# Side-chain swaps in a nanobody against an alkylated DNA repair protein

The target is alkylated DNA repair protein (DNA oxidative demethylase): MVLTLRGFKIHKELLDPTAQEALVEALRNVLKAAPLFRPDTPYGKPMSVRMTAAGTYGWFSDKSGYKYIPAHPNGQPWPEIPSQVLSIWDSVTGLERRPECCLINYYGPDAKMGMHRDHDEADFQWPVVSISLGDAALFRIGNTTRGGKTESIWLQSGDVVVMGGDARLCYHGVDRIRAGSSTLLPKGGRINLTLRVVD

The starting nanobody, numbered sequentially along the chain: EVQLVESGGGLVQPGGSLRLSCAASGFASFRGGMSWVRQAPGKGLEWVATILNDPKYIDYVDSVKGRFTISRDNAKKSLYLQMNSLRAEDTAVYYCAKEASKGPGFDYRGQGTLVTVSS

Computed backbone of the complex, before any changes:
Amino acid sequence: MVLTLRGFKIHKELLDPTAQEALVEALRNVLKAAPLFRPDTPYGKPMSVRMTAAGTYGWFSDKSGYKYIPAHPNGQPWPEIPSQVLSIWDSVTGLERRPECCLINYYGPDAKMGMHRDHDEADFQWPVVSISLGDAALFRIGNTTRGGKTESIWLQSGDVVVMGGDARLCYHGVDRIRAGSSTLLPKGGRINLTLRVVD
Amino acid sequence: EVQLVESGGGLVQPGGSLRLSCAASGFASFRGGMSWVRQAPGKGLEWVATILNDPKYIDYVDSVKGRFTISRDNAKKSLYLQMNSLRAEDTAVYYCAKEASKGPGFDYRGQGTLVTVSS
């Protein structure tokens, strides 16, 4: 089932339970090579979400703001994006161009992500693809301008969102997660993969 | 060291014009969205305008639309605000700011430049 909500295309349960388990296994290898870290906001407070990445670039935050970097903060190169993740991108976008960054976000029970838009990329013709694993998240979608009415939807494990076209620059965020709503992740929580073309 | 340095503020009569400049240095990339925000005496911070790396993506607060023009020069890592038809209510400290990539608000902000519009 594909829903459209404020221009975002939402593929509900695109990944079946077997595909979700296989993806989690692939991510274990990614996380071994590129451990999760907790970046600071520019105001010096740690973000509520832990992050890492795979691909040509990772996304990083410090006092200088947000930027794409070619290696993990520990100095190791980013691992390759798992083939299963690239297959999902190909399936939902139909594009020959592939992402250069797979941002991996881990949400604990109290984690959230305030309203923002993805504007650190060179060219906004390319979509952003979001893959959800684990606990459900209350995902909020706004407008391409600041303010105004918003809408929300629960994103569940196996859901895939395509943020493209006229909606590419819509503000969006995660209000909260529904802790314990999934058994996929042994330690609980939610993993979100966000695929981006950077250059 | 990352810096945003504003200039071009001053005292101006209602109906006058000023051009604000912001020089950015120390950023690994000047790619993200850049904004002007302002703080009037005794008030909170108000967003004024934003321009993305692709300059066709511009937005303004309603109160300045048609009077203010935001622009940027990516090669010079500079941001500008042309302010025309100034009004007393435009009196504020104006800050150059980088739009947050995750979460609300702005990641970085300069020290500001004072604009006073005296009636």
């Amino acid at each position: 089932m594909v829903l459209t909500l404020r221009g975002f295309k939402i593929h509900k349960e695109l990944l079946d339970p077997t595909a979700q388990e296989a993806l989690v296994e692939a991510l274990r290898n990614v996380l071994k090579a590129a451990p999760l870290f907790r970046p600071d906001t520019p105001y010096g407070k740690p973000m509520s979400v832990r992050m890492t990445a795979a691909g040509t670039y990772g996304w990083f935050s410090d006092k200088s703001g947000y930027k794409y970097i070619p290696a993990h903060p520990n100095g190791q190169p980013w691992p390759e994006i798992p083939s299963q993740v690239l297959s999902i991108w190909d399936s939902v976008t139909g594009l020959e161009r592939r992402p250069e960054c797979c941002l991996i976000n881990y949400y604990g029970p109290d984690a959230k992500m305030g309203m923002h838009r993805d504007h650190d990329e060179a060219d906004f013709q390319w979509p952003v693809v979001s893959i959800s694993l684990g606990d459900a998240a209350l995902f909020r979608i706004g407008n391409t301008t600041r303010g105004g009415k918003t809408e929300s939807i629960w994103l569940q494990s196996g859901d895939v969102v395509v943020m493209g076209g006229d909606a590419r620059l819509c503000y969006h965020g995660v209000d909260r997660i529904r802790a314990g709503s999934s058994t996929l992740l042994p330690k609980g929580g939610r993993i979100n993969l966000t695929l981006r073309v950077v250059d | 060291e990352v810096q945003l340095v504003e200039s071009g503020g001053g005292l101006v009569q209602p109906g006058g014009s000023l051009r604000l400049s912001c020089a950015a240095s120390g950023f690994a990339s000047f790619r993200g969205g850049m904004s002007w925000v302002r703080q009037a005496p005794g008030k909170g911070l108000e967003w004024v305008a934003t321009i993305l790396n692709d300059p066709k993506y511009i937005d303004y607060v309603d109160s300045v639309k048609g009077r203010f023009t935001i622009s940027r020069d990516n090669a010079k890592k500079s941001l500008y605000l042309q302010m025309n038809s100034l009004r007393a209510e435009d009196t504020a400290v104006y800050y150059c700011a980088k739009e947050a990539s995750k979460g609300p608000g702005f990641d970085y902000r300069g020290q500001g430049t004072l604009v006073t519009v005296s009636s």

All structures and binding effects here are computed rather than measured, so they may be mistaken.

Round 1. Y57H swaps a CDR2 tyrosine that rests against the target's F124 and L169. The variant's predicted grip on the target is no tighter or looser than before. Histidine touches the same two residues, which suggests that a smaller ring covers this hydrophobic patch about as well. The starting design is retained.

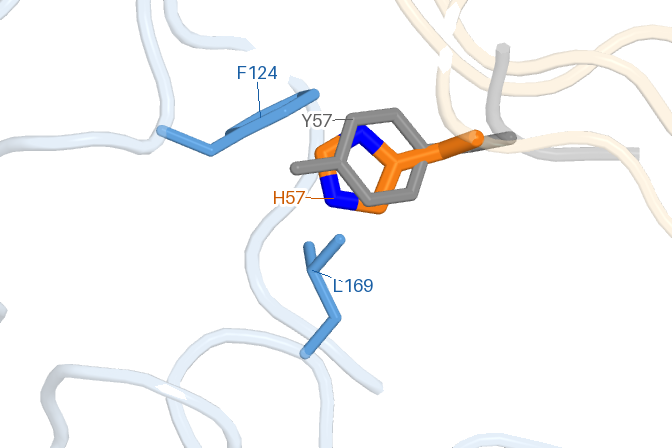
Y57H beside target F124 and L169, with the old side chain in gray, the new one in orange and target residues in blue. These views use one predicted model apiece and draw its polar contacts as dashes; some don't hold up in repeat predictions, and the text doesn't count them.

Round 2. E99Q changes a CDR3 glutamate that forms salt bridges with target R117 and R146, lies against H119 and hydrogen-bonds to Y171. With E99Q present, modelled binding appears greatly diminished, and the swap is dropped. Glutamine keeps the H119 and Y171 contacts but loses both salt bridges. Since the two side chains are nearly the same shape, the missing negative charge is the likely cause.

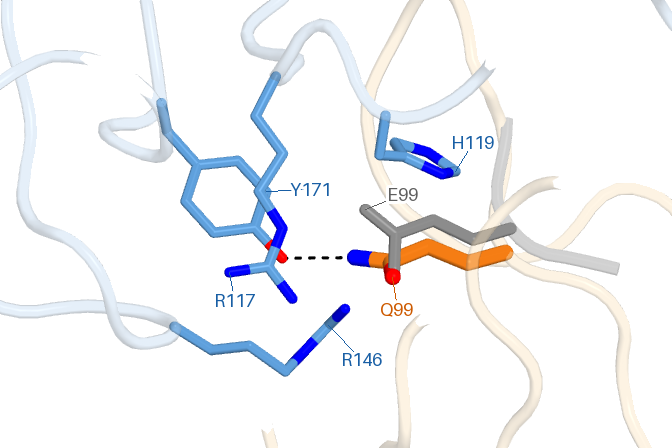
E99Q among target R117, H119, R146 and Y171.

Round 3. S101M replaces a CDR3 serine that touches target Y66 and hydrogen-bonds to D120. The change is predicted to hurt binding, so serine stays. Methionine reaches target W59 as well as Y66 and D120, but the D120 hydrogen bond goes, as does one from the binder's A100 backbone to target H119. The added packing apparently cannot repay those polar losses.

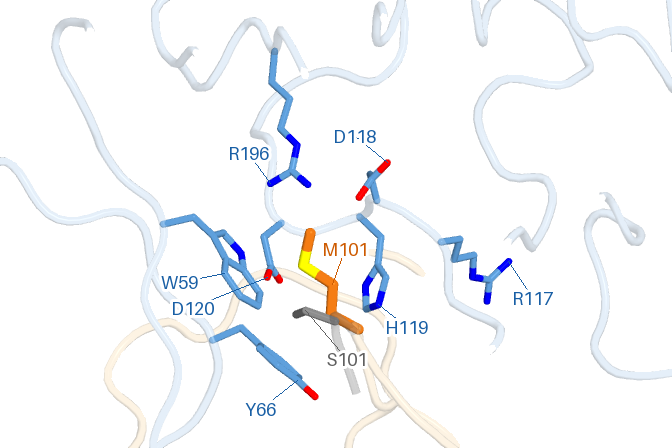
S101M with nearby target residues, including W59, Y66, H119 and D120.

Round 4. R31S shortens a CDR1 arginine that lies along target D120 and A122, hydrogen-bonds to the V198 backbone and pairs with D199. The variant's computed grip is looser, and arginine is kept. Serine makes no lasting contact with the target, presumably because it has neither the reach nor the positive charge to engage these acidic loops.

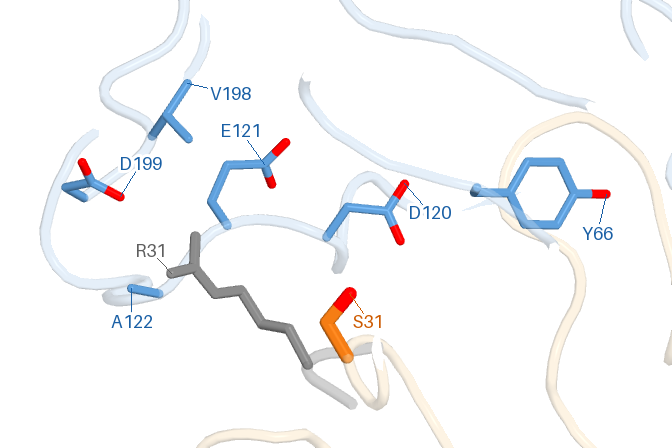
R31S with target residues including D120, A122, V198 and D199.

Round 5. L52G removes a CDR2 side chain nestled against target R117, F124 and L169. In its presence, predicted binding appears sharply diminished, so leucine stays. The variant cannot be placed reliably on the target, leaving no new contacts to interpret. Lost hydrophobic packing is a plausible cause, and glycine may also make the loop more flexible.

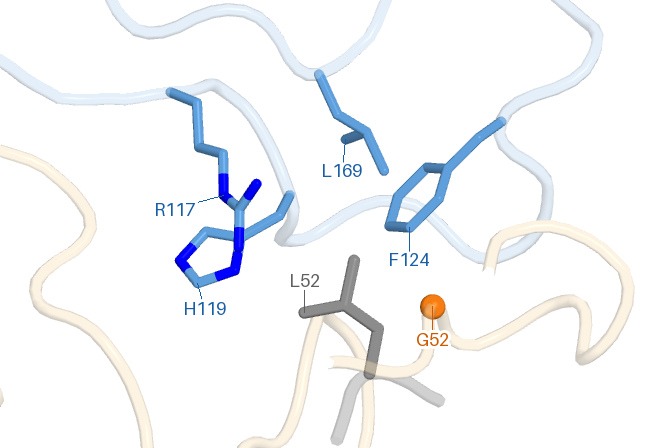
L52G alongside target R117, H119, F124 and L169.

Round 6. F30Y adds a hydroxyl to a CDR1 phenylalanine that has no persistent contact with the target. The change is predicted to help binding, making this the best design so far and the base for the next round. Tyrosine does not settle against the target either, so the contacts do not explain the gain.

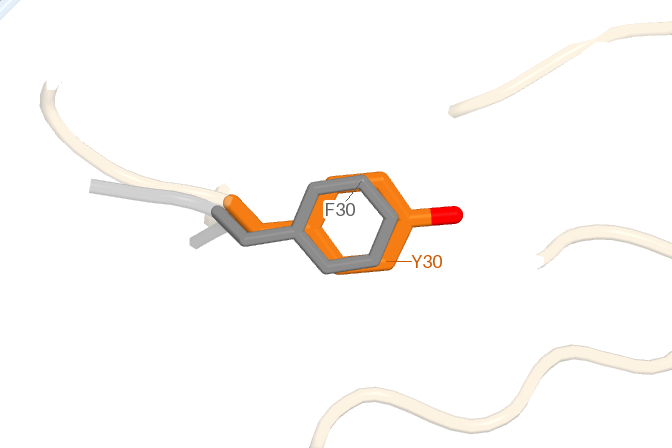
F30Y, with no target residue near enough to be drawn.

Round 7. E99I puts a branched hydrocarbon in place of the glutamate that pairs with target R117 and R146 and contacts H119 and Y171. The modelled grip is far looser than that of the F30Y design, and the swap is rejected. No dependable bound arrangement emerges. Isoleucine, like glutamine, is uncharged, which supports the idea that this basic spot needs an acidic partner.

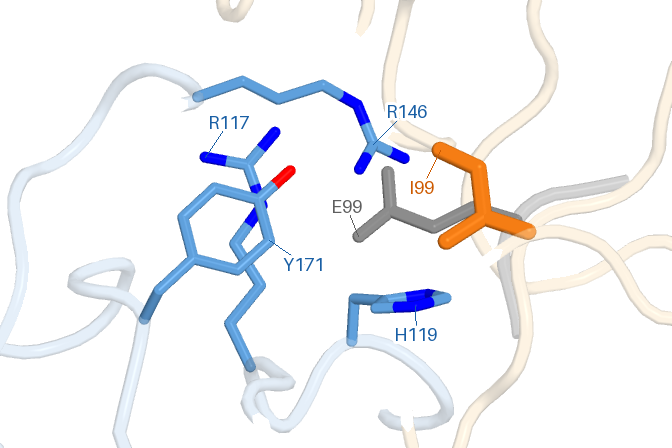
E99I with target R117, H119, R146 and Y171.

Round 8. S101I exchanges the serine that contacts target Y66 and hydrogen-bonds to D120. With S101I present, computed binding appears diminished, so serine remains. Isoleucine packs against target W59 and Y66 but cannot bond to D120, and the binder's N53 loses its contacts with target A122 and F124. Together with S101M, this suggests that a small polar residue suits the site better than a larger hydrophobic one.

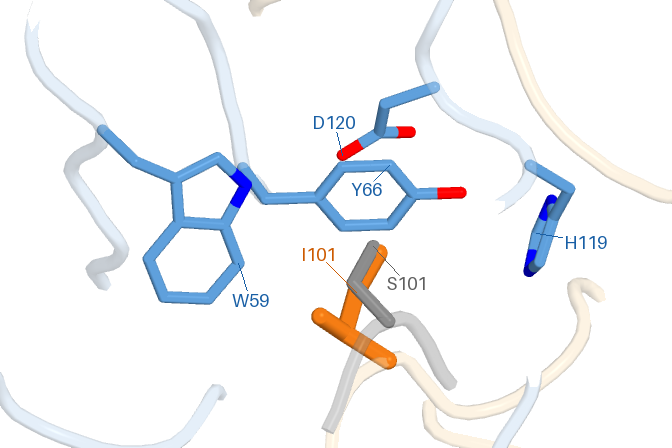
S101I near target W59, Y66, H119 and D120.

Round 9. D107G replaces a CDR3 aspartate that sits against target P42 and Y66 and bonds through its backbone to Y43. The change is expected to hurt binding and is not kept. Glycine preserves the backbone bond, but the packing disappears, and the binder's F106 comes off target R146. The aspartate had no salt bridge, so its value probably lies in filling space and steadying the loop.

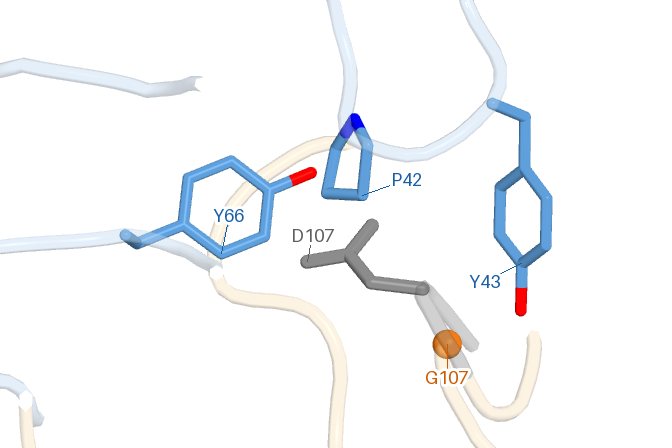
D107G beside target P42, Y43 and Y66.

Round 10. T50Y enlarges a CDR2 threonine that only grazes target R117 and R146. The variant's predicted grip is much looser, and threonine stays. Tyrosine both packs against R117 and hydrogen-bonds to it, while the binder's L52 loses its contact with that arginine. The large ring may be crowding an arrangement worth more than the contacts it adds.

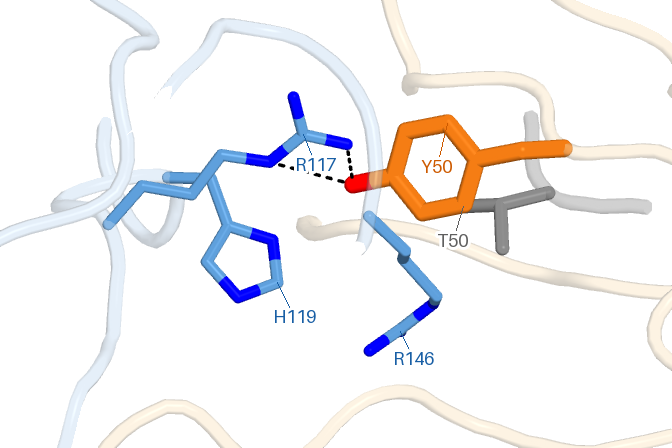
T50Y with target R117, H119 and R146.

Round 11. F27L changes a CDR1 phenylalanine that just brushes target S64. With leucine there, modelled binding appears unaffected, so the F30Y design remains the best so far. Leucine brushes S64 too, and the binder's A28 now rests against that serine. A sizeable hydrophobic side chain seems sufficient here, even without a ring.

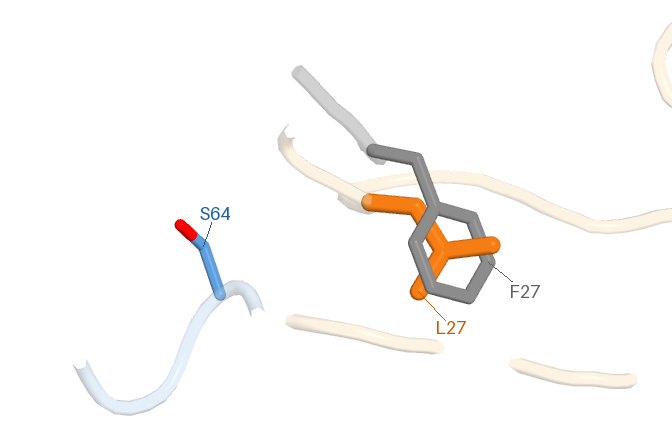
F27L next to target S64.

Round 12. P104K replaces a CDR3 proline that lies on target G114. The change is predicted to be neutral for binding and is not carried forward. Lysine contacts target M115 and Y171, and the loop gains backbone hydrogen bonds to M115 and R146, while the binder's K102 loses its salt bridge to target D118. This looks like a trade between contacts of similar worth.

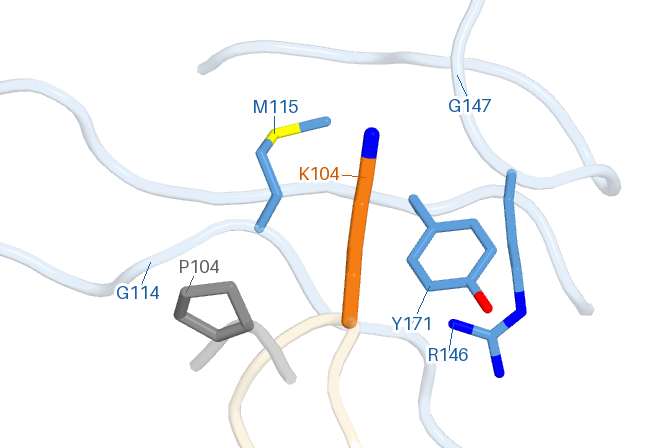
P104K among target G114, M115, R146, G147 and Y171.

Round 13. K102M swaps a CDR3 lysine that packs among target M47, W59, M113 and H116, pairs with D118 and sits near the positively charged R196. The computed grip is tighter, and F30Y/K102M becomes the best design so far. Methionine nestles against target M47, M51, W59 and M113, and the binder's K98 gains a salt bridge to target D120. A neutral side chain probably suits this largely hydrophobic pocket and avoids repulsion from R196, outweighing the lost pairing with D118.

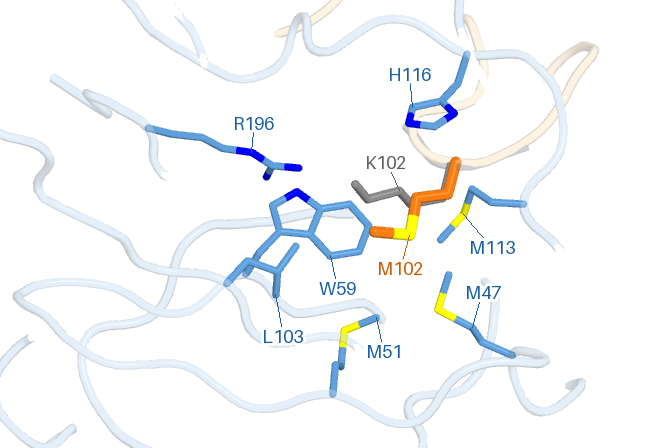
K102M with target residues including M47, M51, W59, M113 and R196.

Round 14. F27H puts a polar ring in place of the phenylalanine that skims target S64. In its presence, predicted binding appears diminished relative to F30Y/K102M, so the swap is dropped. Histidine holds no stable target contact. Despite some new contacts elsewhere, the binder's A28 leaves target K67 and its Y108 leaves target G65, suggesting that residue 27 helps position other parts of the binder.

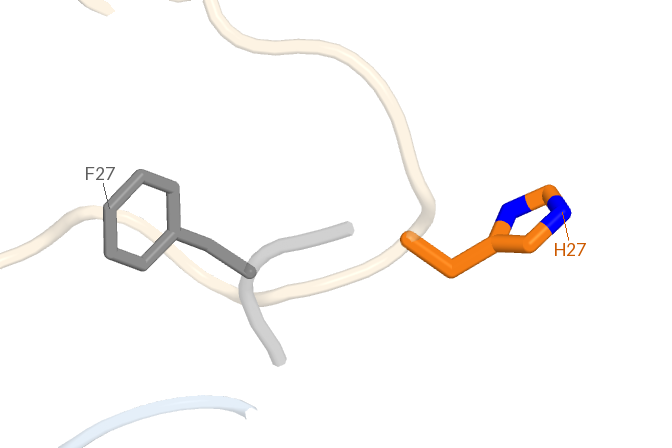
F27H, with the old binder laid onto the new pose and no target residue close enough to draw.

Round 15. F27T gives that same position, at the fringe of target S64, a small polar side chain. The change hurts modelled binding, and phenylalanine stays. Threonine makes no lasting target contact, the binder's A28 again loses target K67, and its Y108 loses the hydrogen bond to target G65. Since leucine was tolerated, albeit before K102M was added, hydrophobic bulk may be what supports this edge of the interface.

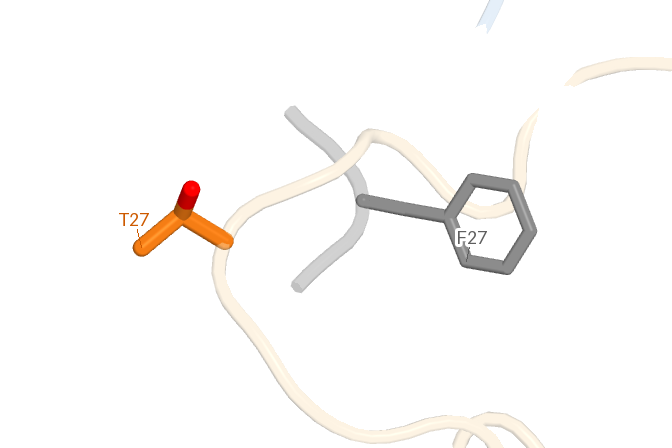
F27T, with the old binder superimposed on the new pose and no target residue within drawing range.

Round 16. N53H replaces a CDR2 asparagine that hydrogen-bonds to the backbone of target E121 and touches F124. The variant's predicted grip is tighter, and the swap is kept. Histidine preserves both contacts, packs against target A122 and hydrogen-bonds to its backbone. The polar ring probably helps by bonding to the loop while covering more of it. Contacts shift elsewhere too: the binder's R31, S101 and D107 gain hydrogen bonds, while its K98 loses the salt bridge to target D120 and its M102 loses target M51.

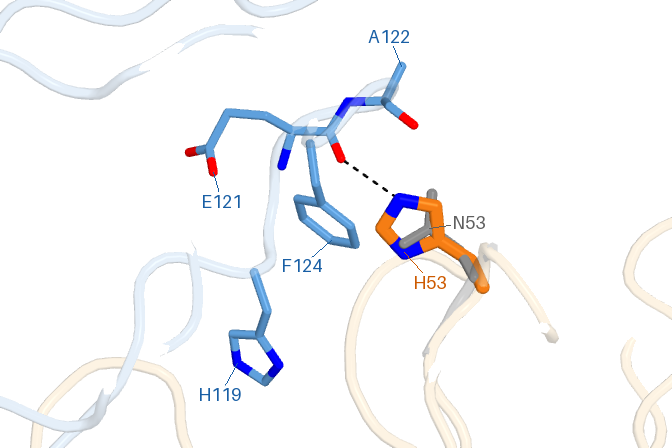
N53H beside target H119, E121, A122 and F124.

The best design overall is F30Y/N53H/K102M, predicted to bind far better than the start, with a confidently modelled interface. Its sequence is: EVQLVESGGGLVQPGGSLRLSCAASGFASYRGGMSWVRQAPGKGLEWVATILHDPKYIDYVDSVKGRFTISRDNAKKSLYLQMNSLRAEDTAVYYCAKEASMGPGFDYRGQGTLVTVSS

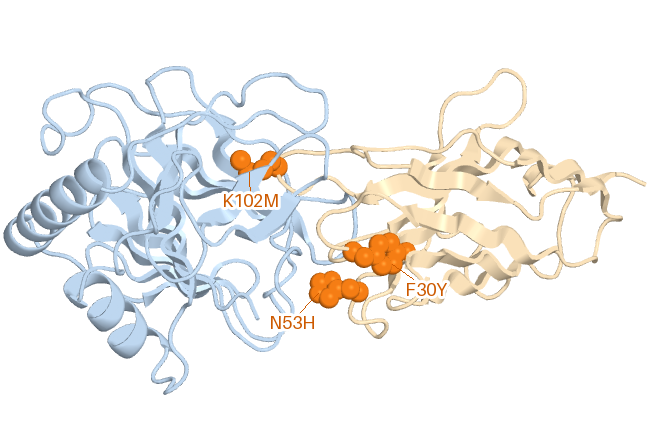
The final complex, with the target in pale blue, the binder in pale orange and the side chains of F30Y/N53H/K102M as orange spheres.

For this target, the predictions favor a binder anchored by an acidic residue at 99, facing target R117 and R146, and a hydrophobic one at 52, against target R117, F124 and L169. They prefer methionine to lysine at 102, in the pocket lined by target M47, W59 and M113. Along the target's H119 to F124 loop, they favor a small hydrogen-bonding serine at 101, histidine at 53 and a long, positive arginine at 31 that also reaches target D199. Aspartate at binder position 107 supplies packing against target P42 and Y66. Tyrosine is preferred at 30 for reasons the contacts do not reveal, and 27 does best when large and hydrophobic. Binder positions 57 and 104 each tolerate the one alternative tried.

The predictions argue against neutralizing the binder's E99, cutting back R31, L52 or D107, putting a bulky ring at 50 or a larger hydrophobic residue at 101, and making 27 polar. They also caution against judging a swap by its new contacts alone, since those gained at 50 and 101 come with losses nearby and weaker predicted binding.